The target is a bacterial PIN domain-containing protein.

Target sequence: MSALYMLDTNISSYIIKGNILSVRKKLLTLPPSQICISSITEAELLYGLEKRPDIKGLKIVISEFLLRSNILPWDEEAAKHYAEIRASLEKKGKTLGNMDMLIAAHALSVQATLVTNDRAFQQLKHLKTENWASHSSAT

Starting minibinder sequence: QKKKKFFSLDEIFKRMGAGLPDEQKDLFEKVMKKNEDLFKRLMEEAEDDEEADEEDIENLIWAYLFLLFLGSSDNEEISIFIRSLLLKMQ

Co-folded model of the target and the binder:
């Protein structure tokens, strides 16, 4: 299988809102078969709908995004990576949000690059990350 | 300050397909006809249902084409075609 990019919940939100040009540009460099989200991100987006049913247009945009996205099920291989991540962070006295650990474990289990703007994921040495929302750093 | 304009579904689809070679016109029409309900729903959820500025229309077109692009992962011909439309907008 070609390289796979898993979008985290924040990047998925930027795509749904359509308001970050760098995310748009990067998306166009990849075939849609190489883009995925975790079922954990699906759950977080659906939770966002339940939390803010008053936002006009949010339901249709999230529903259509989910209908068209490659949503991977979180499974036993992800669970193995989750246990390792959680134990390792606890030994180091470090924290990562519960949902973030689940998403990171999922990305590792499917050998995907996690697309995220959260630097906290950089604590995980074996996890490949890219930040599509950032501007180029000055060289 | 830019004036707001009203655009019908037909006007927006003509805009998206402008300049396509004849060989792509049938594919364009097929894709748009299959997915016009999505576009109508997106238009209905826009902040200003009757009037929008040019940036609002461009963002709506981008969002529509991008959703079609995501949904075309199982059809390489369609995904390449939709990507070409998205690249035209840049």
């Amino acid at each position: 299988m070609s390289a796979l990019y898993m979008l985290d919940t924040n990047i998925s939100s930027y795509i749904i809102k359509g308001n970050i040009l760098s995310v748009r540009k990067k998306l166009l460099t990849l075939p849609p078969s190489q883009i995925c989200i975790s079922s954990i991100t699906e759950a977080e987006l659906l939770y966002g709908l339940e939390k803010r049913p008053d936002i006009k247009g949010l339901k249709i945009v999230i529903s259509e995004f989910l209908l068209r996205s490659n949503i991977l099920p979180w499974d036993e291989e992800a669970a193995k990576h989750y246990a390792e991540i959680r134990a390792s962070l606890e030994k180091k006295g470090k924290t990562l949000g519960n949902m973030d650990m689940l998403i990171a474990a999922h990305a590792l289990s499917v050998q995907a690059t996690l697309v995220t703007n959260d630097r906290a994921f950089q604590q995980l040495k074996h996890l490949k990350t890219e930040n599509w929302a950032s501007h180029s750093s000055a060289t | 300050q830019k004036k707001k304009k009203f655009f019908s579904l037909d006007e927006i689809f003509k805009r998206m397909g402008a300049g396509l070679p004849d060989e792509q016109k049938d594919l364009f029409e097929k894709v748009m006809k299959k997915n016009e309900d999505l576009f109508k729903r997106l238009m209905e959820e826009a902040e200003d249902d009757e009037e929008a500025d040019e940036e609002d229309i461009e963002n709506l077109i981008w969002a529509y084409l991008f959703l079609l692009f995501l949904g075309s992962s199982d059809n390489e011909e369609i995904s390449i075609f939709i990507r070409s439309l998205l690249l035209k907008m840049q």

Every structure and effect described here is a computer prediction, and none has been measured.

## Variant 1

In helix 2, binder R41 lies against target I60 and forms a salt bridge with target E64. Binder E45 touches target G57 and I60 and hydrogen-bonds to the G57 backbone. Is it true that R to E at position 41, with E to R at position 45, would leave binding unaffected?

Yes, predicted binding is essentially unaffected, and the starting design remains the parent. The salt bridge goes, but E41 takes over the contacts of E45, including its hydrogen bond, while R45 touches target G57. That handover may offset the loss.

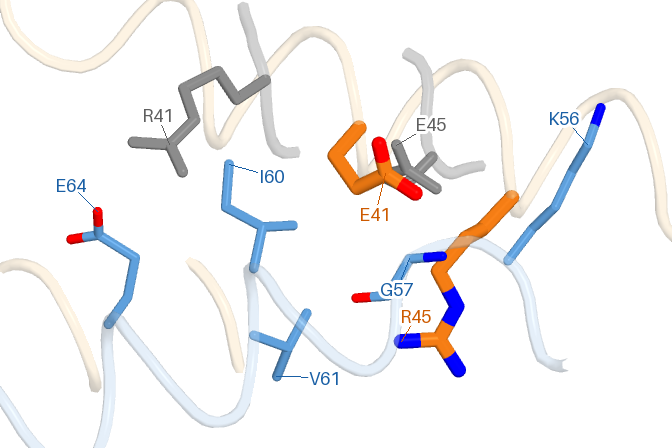
R to E at 41 and E to R at 45 near target G57, I60 and E64, with old side chains gray, new ones orange and target residues blue. Only one of the repeated predictions is pictured each time, with dashes for its possible hydrogen bonds; the text goes by what most predictions agree on, which may be fewer bonds.

## Variant 2

Binder L42 grazes target I60 and V61, and binder L68 grazes target R68. Is L to E at position 42, with L to F at position 68, affinity-enhancing, affinity-reducing or affinity-neutral?

It is predicted to be neutral, so the parent stays. E42 settles against target I60 and F68 against target R68, while binder N59 and W62 lose target R24. The gains and losses seem to cancel.

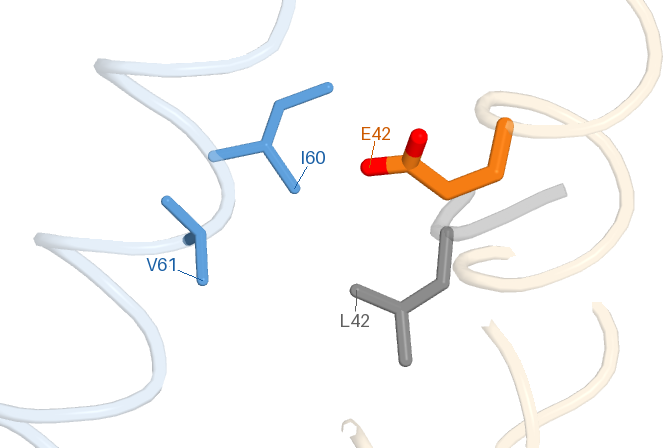
L to E at 42, beside target I60 and V61.

## Variant 3

Binder R41 pairs with target E64, L42 skims target I60 and V61, and loop residue S72 skims target P32. If we make R to E at position 41, L to Y at position 42 and S to D at position 72, do we lose affinity?

Yes, predicted affinity falls sharply, and the parent is kept. No reliable binding arrangement emerges. E41, tolerated alongside R45, now has an acidic neighbour at 45 as well as target E64 nearby. Repulsion is possible, but the other substitutions could matter as much.

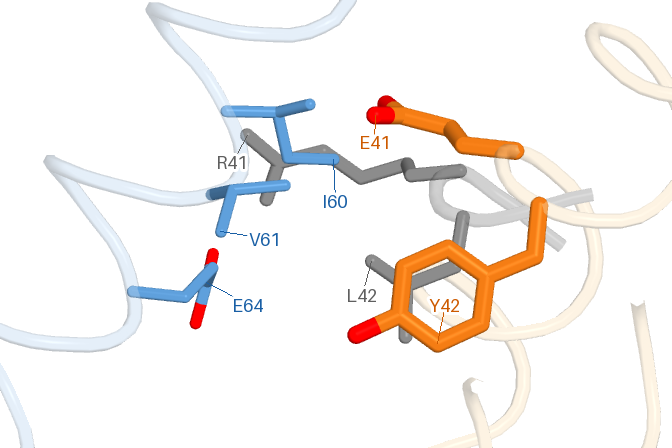
R to E at 41 and L to Y at 42, laid onto the parent's pose near target I60, V61 and E64.

## Variant 4

Binder L38 rests on target E64, S73 on target P32 and S33, and L87 on target L28. Is a variant with L to V at position 38, S to G at position 73 and L to A at position 87 predicted to bind more strongly?

No, it appears to bind more weakly and is set aside. V38 still reaches target E64, but G73 and A87 only brush their partners. Shortening these side chains probably leaves target P32 and L28 less well covered.

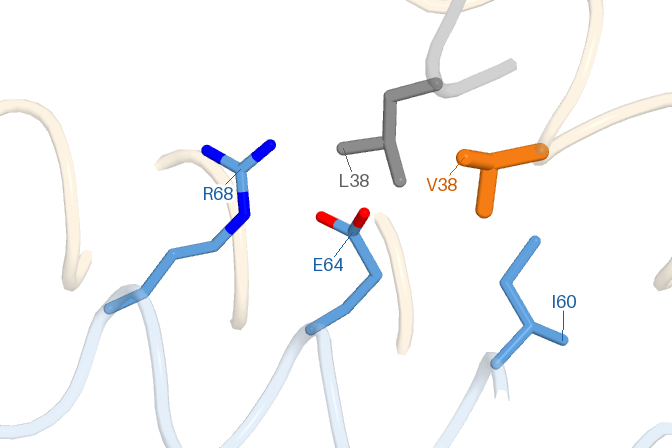
L to V at 38, near target I60, E64 and R68.

## Variant 5

Binder L38 contacts target E64, E45 bonds to the target's G57 backbone, and L86 contacts target L28. If you tried L to F at position 38, E to D at position 45 and L to Y at position 86, what would you anticipate?

The prediction is a steep decline, leaving the parent in place. The complex is too uncertain to yield contacts. The aromatic rings may crowd the interface, or the shorter aspartate may fail to reach target G57.

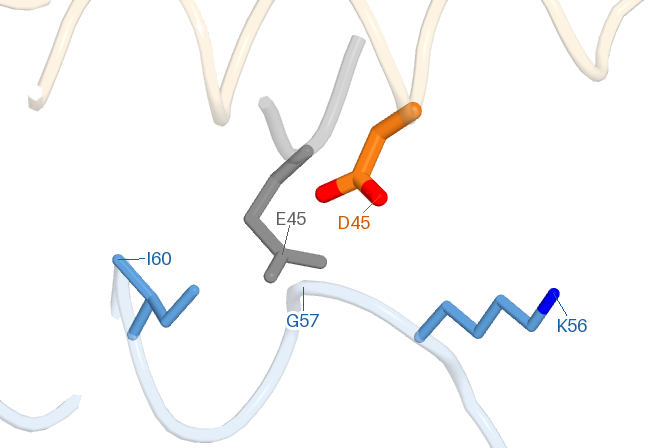
E to D at 45, near target K56, G57 and I60.

## Variant 6

Binder L38 sits against target E64, and L70, in helix 3, against target F65 and R68. Is it true that L to F at both positions 38 and 70 would leave binding unaffected?

No, predicted binding drops greatly, and the parent stands. Again there is no dependable model of the complex. Both variants containing F38 fare this way, suggesting limited room there, though neither tests it alone.

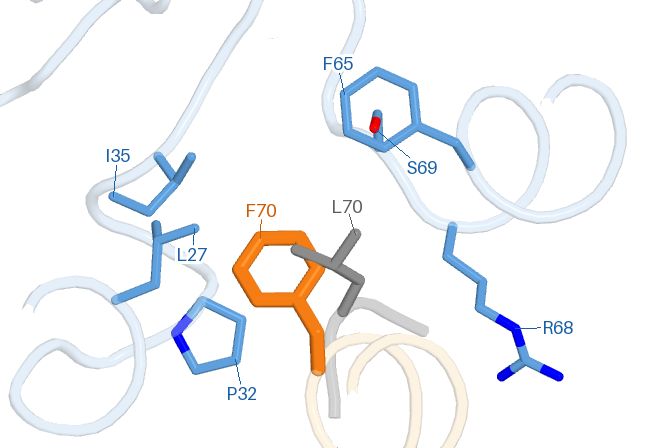
L to F at 70, near target L27, P32, F65 and R68.

## Variant 7

Binder F66 contacts target I15 and L27, while R83, in helix 4, lightly touches target L28 and P31. Would you class F to L at position 66, with R to Q at position 83, as enhancing, reducing or neutral for affinity?

It is computed to reduce affinity and is not carried forward. L66 trades target I15 for R24 and L28, keeping L27, and Q83 bonds to the target's L28 backbone. Binder N59 and L67 lose hydrogen bonds to target R24 and R68, respectively, which may outweigh the new contacts.

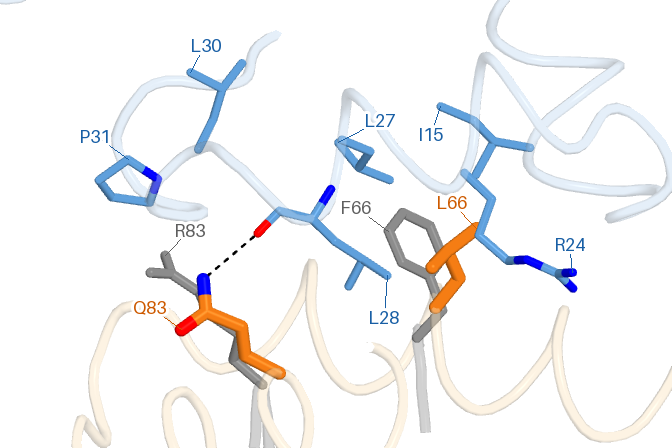
F to L at 66 and R to Q at 83, near target I15, R24, L27 and L28.

## Variant 8

Binder L38 meets target E64, and L70 meets target F65 and R68. If we make L to D at position 38 and L to A at position 70, do we lose affinity?

Yes, the predicted loss is large, and the parent is unchanged. The binder finds no convincing placement. Aspartate would put a negative charge beside target E64, and alanine would remove much of the hydrophobic cover over target F65. Either could be costly.

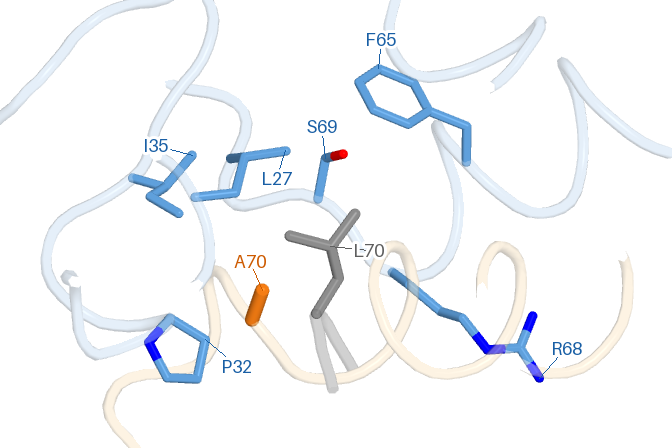
L to A at 70, laid onto the parent's pose near target F65, R68 and S69.

## Variant 9

Binder F66 lies on target I15 and L27, and binder L68 just reaches target R68. Is a variant with F to L at position 66 and L to E at position 68 predicted to bind more strongly?

No, it appears comparable, and the parent stays. L66 contacts the same target residues as in variant 7, and E68 forms a salt bridge with target R68. Binder N59 and W62 lose target R24, perhaps cancelling that gain. Leucine at 66 can evidently be accommodated in some contexts.

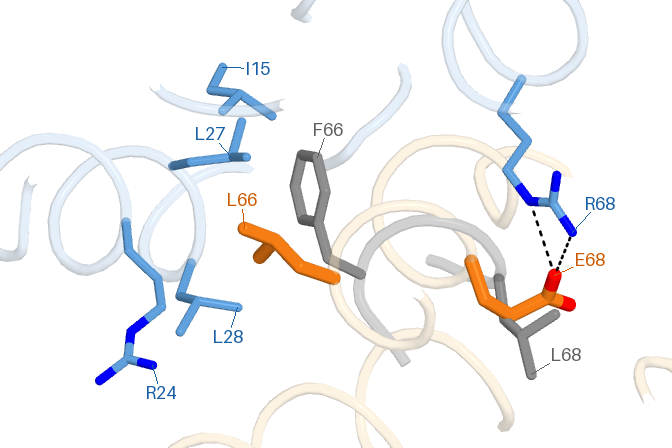
F to L at 66 and L to E at 68, near target R24, L27, L28 and R68.

## Variant 10

Binder N59, in helix 3, hydrogen-bonds to target R24, and loop residue S73 contacts target P32 and S33. What would you anticipate from N to Q at position 59 and S to A at position 73?

An improvement is predicted, and this variant becomes the parent. The longer Q59 bonds to the backbone of target K17, while A73 keeps both contacts. A methyl group may suit the proline ring, which would also fit the loss of contact with glycine in variant 4. Either substitution could supply the gain.

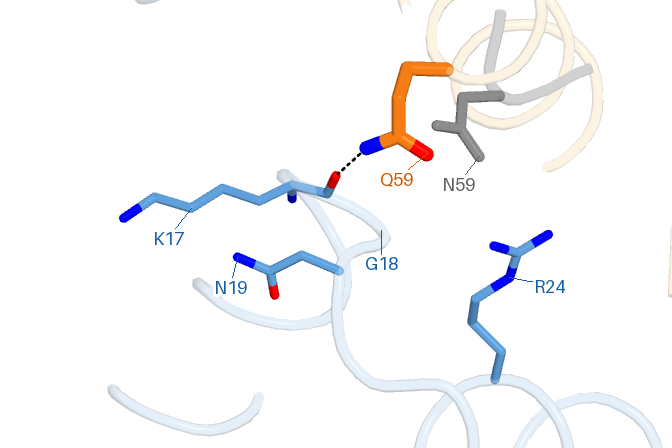
N to Q at 59, near target K17, G18, N19 and R24.

## Variant 11

In helix 3, binder W62 covers target G18 and R24, and F69 rests on target P32. Is it true that W to D at position 62, with F to M at position 69, would leave binding unaffected?

No, predicted binding drops severely, so variant 10 remains the parent. No trustworthy complex is found. Aspartate might seem a natural partner for target R24, but this variant gives up two broad aromatic surfaces, which probably matter more.

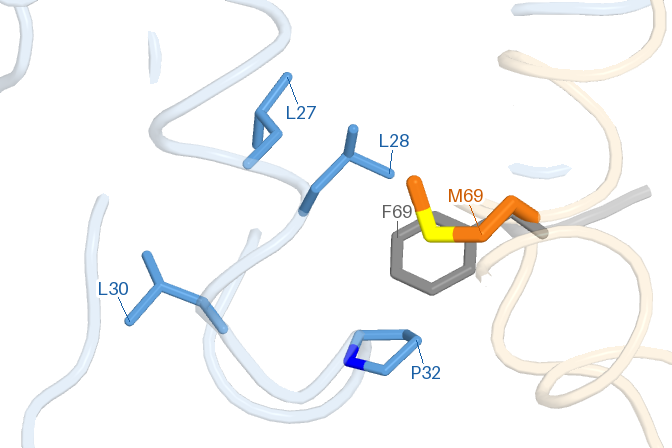
F to M at 69, near target L27, L28, L30 and P32.

## Variant 12

Binder F69 contacts target P32, and L87 contacts target L28. Is F to L at position 69, with L to F at position 87, enhancing, reducing or neutral for affinity?

The prediction is affinity-reducing, and the parent is retained. Both new residues keep their partners, but binder Q59 loses its bond to target K17 and A73 loses target S33. Leucine may fit the proline less well than a flat ring, or F87 may shift the binder.

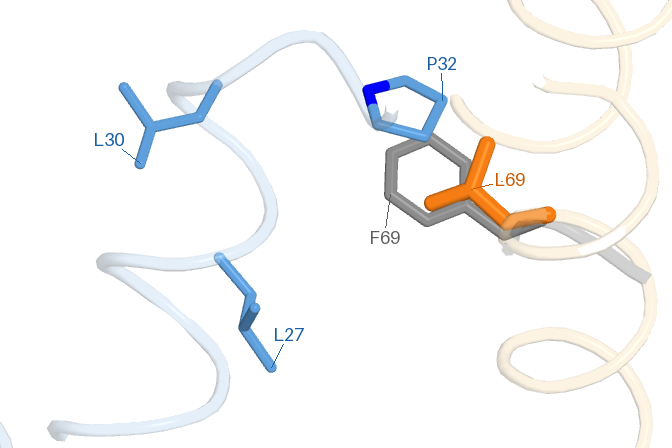
F to L at 69, near target L27, L30 and P32.

## Variant 13

Binder L42 now rests on target I60, and W62 on target G18 and R24. If we make L to R at position 42 and W to R at position 62, do we lose affinity?

Yes, modelled affinity falls a long way, and the parent holds. R42 moves to target V61, and R62 puts a positive charge close to target R24, where repulsion is likely. The salt bridge from binder R41 to target E64 and the bond from Q59 to target K17 also disappear.

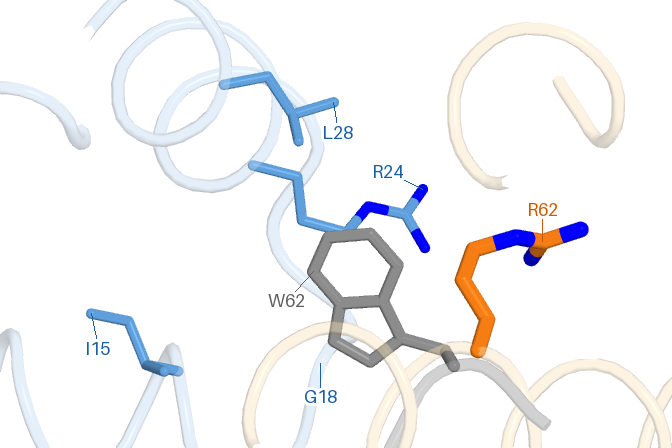
W to R at 62, near target I15, G18 and R24.

## Variant 14

Binder F69 lies against target P32, and L70 against target F65 and R68. Is a variant with F to Y at position 69 and L to I at position 70 predicted to bind more strongly?

Yes, it appears to, and it becomes the parent. Y69 keeps a ring on target P32 and adds a hydrogen bond to the target's L30 backbone, while I70 keeps the leucine's partners. Binder W62 gains a bond to the target's I15 backbone, although Q59 and L67 lose their hydrogen bonds. The tyrosine hydroxyl is a plausible contributor, but is not tested alone.

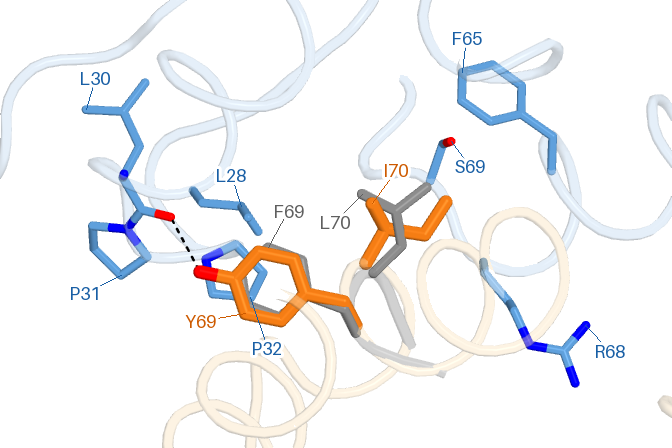
F to Y at 69 and L to I at 70, near target L30, P32, F65 and R68.

## Variant 15

Binder Y69 contacts target P32 and bonds to the L30 backbone, while binder M89 grazes target R24. What would you expect from Y to H at position 69 and M to F at position 89?

A large decline is predicted, and variant 14 stays the parent. H69 still touches target P32 but loses the hydrogen bond, and F89 makes no lasting contact. Binder W62 also loses its bond to target I15. Since phenylalanine served at 69 without a hydroxyl, histidine's smaller, more polar ring may be part of the problem.

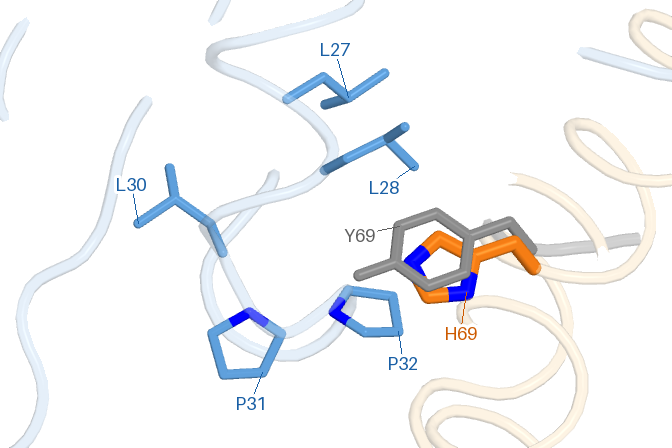
Y to H at 69, near target L28, L30 and P32.

## Variant 16

Binder R41 contacts target I60 and E64, F66 contacts target I15, L27 and F65, and Q90 skims target L21, K25 and L28. Is it true that R to E at position 41, F to Y at position 66 and Q to R at position 90 would leave binding unaffected?

No, predicted binding drops, and the parent is kept. E41 loses the salt bridge, Y66 trades target F65 for L28, and R90 remains peripheral. Binder W62 and Y69 both lose their bonds to the target backbone, perhaps because an added hydroxyl fits poorly in the hydrophobic patch between them.

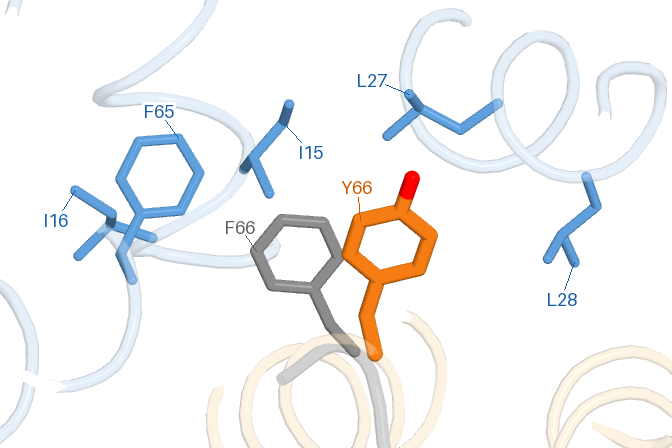
F to Y at 66, near target I15, L27, L28 and F65.

## Variant 17

In helix 4, binder S79 touches target P32, R83 now bonds to the target's L28 backbone, and L87 rests on that same leucine. How would you categorise S to V at position 79, R to A at position 83 and L to F at position 87: enhancing, reducing or neutral?

They are predicted to reduce affinity and are dropped. V79 and F87 keep their partners, but A83 no longer engages the target. Its lost hydrogen bond may contribute, as may F87, which also appears in variant 12.

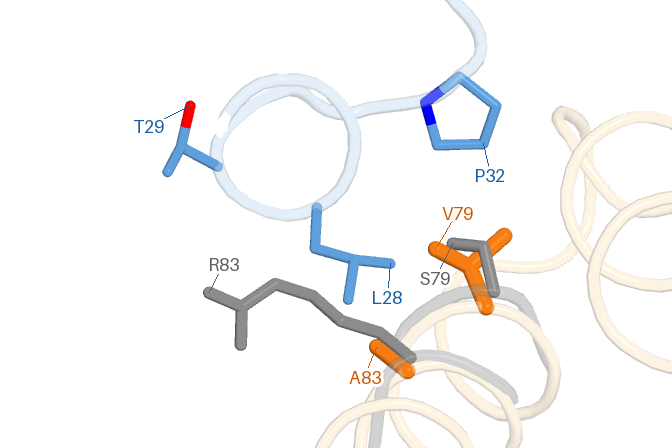
S to V at 79 and R to A at 83, near target L28, T29 and P32.

## Variant 18

Binder L42 grazes target I60 and V61, A63 grazes target I16, and F66 contacts target I15, L27 and F65. If we make L to M at position 42, A to Q at position 63 and F to V at position 66, do we lose affinity?

No, we gain predicted affinity, and this variant becomes the parent. M42 and V66 touch the target only lightly, but Q63 bonds to the target's I16 backbone and binder Q59 regains its bond to target K17. The smaller valine may leave room for these bonds. Leucine at 66 brought no gain in other combinations, so shrinking that residue may not be enough alone.

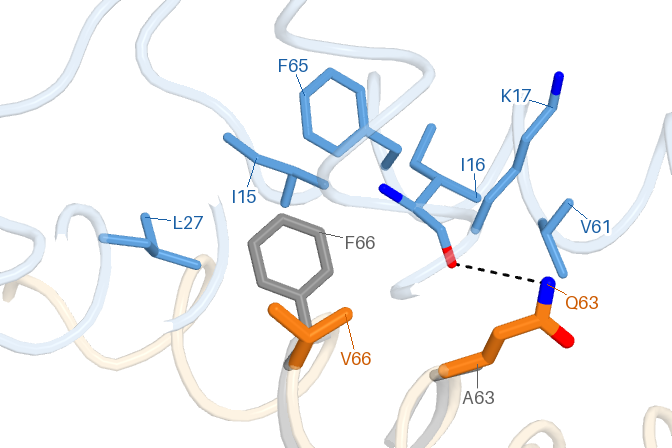
F to V at 66 and A to Q at 63, near target I15, I16, K17 and L27.

## Variant 19

Binder D48 touches target K56, I78 has no stable target contact, and Q90 brushes target R24. Is a variant with D to E at position 48, I to A at position 78 and Q to L at position 90 predicted to bind more strongly?

No, it appears comparable, so the parent stays. L90 settles against target R24, K25 and L28, while E48 loosens from target K56 and A78 remains out of contact. Extra packing at the flexible chain end may be worth little.

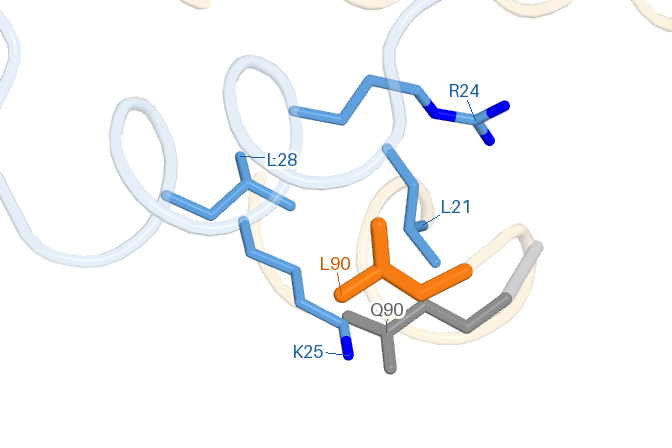
Q to L at 90, near target L21, R24, K25 and L28.

## What the target wants

Variant 18 is the best design overall, with a confidently modelled interface and much stronger predicted binding than the start. It carries the substitutions of variants 10, 14 and 18.

Final sequence: QKKKKFFSLDEIFKRMGAGLPDEQKDLFEKVMKKNEDLFKRMMEEAEDDEEADEEDIEQLIWQYLVLLYIGSADNEEISIFIRSLLLKMQ

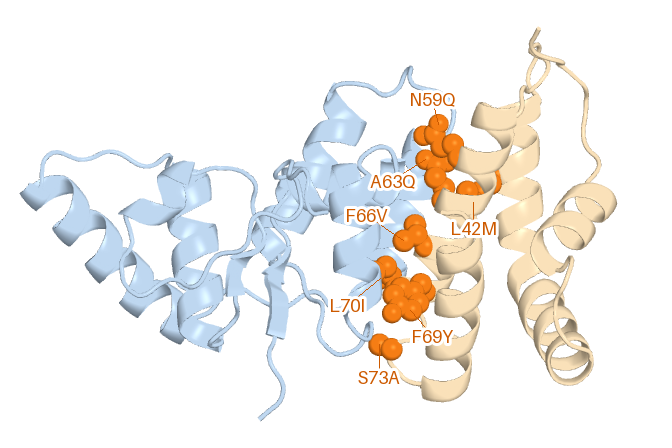
The final complex, with the target pale blue, the binder pale orange and side chains that differ from the start as orange spheres.

Because substitutions come in groups, preferences at single positions are inferences. The predictions favor a helix 3 that combines hydrophobic packing with hydrogen bonds to the target backbone. Binder Q59, W62 and Q63 bond to target K17, I15 and I16, respectively, and the tryptophan also covers target G18, R24 and L27. Position 69 suits a large aromatic ring against target P32, preferably tyrosine, which also bonds to target L30. Aliphatic residues at binder 67 and 70 cover the target's E64 to S69 stretch, and valine suffices at 66 alongside Q63.

Around this core, the predictions favor binder L38 and R41 against target E64, E45 at target G57, A73 against target P32 and S33, and R83, L86 and L87 over target L28.

They argue against charged residues at binder position 62, replacing the leucines at 38 and 87, methionine, leucine or histidine at 69, and phenylalanine or alanine at 70. Added contacts at binder positions 68 and 90 bring no predicted gain in the combinations tried.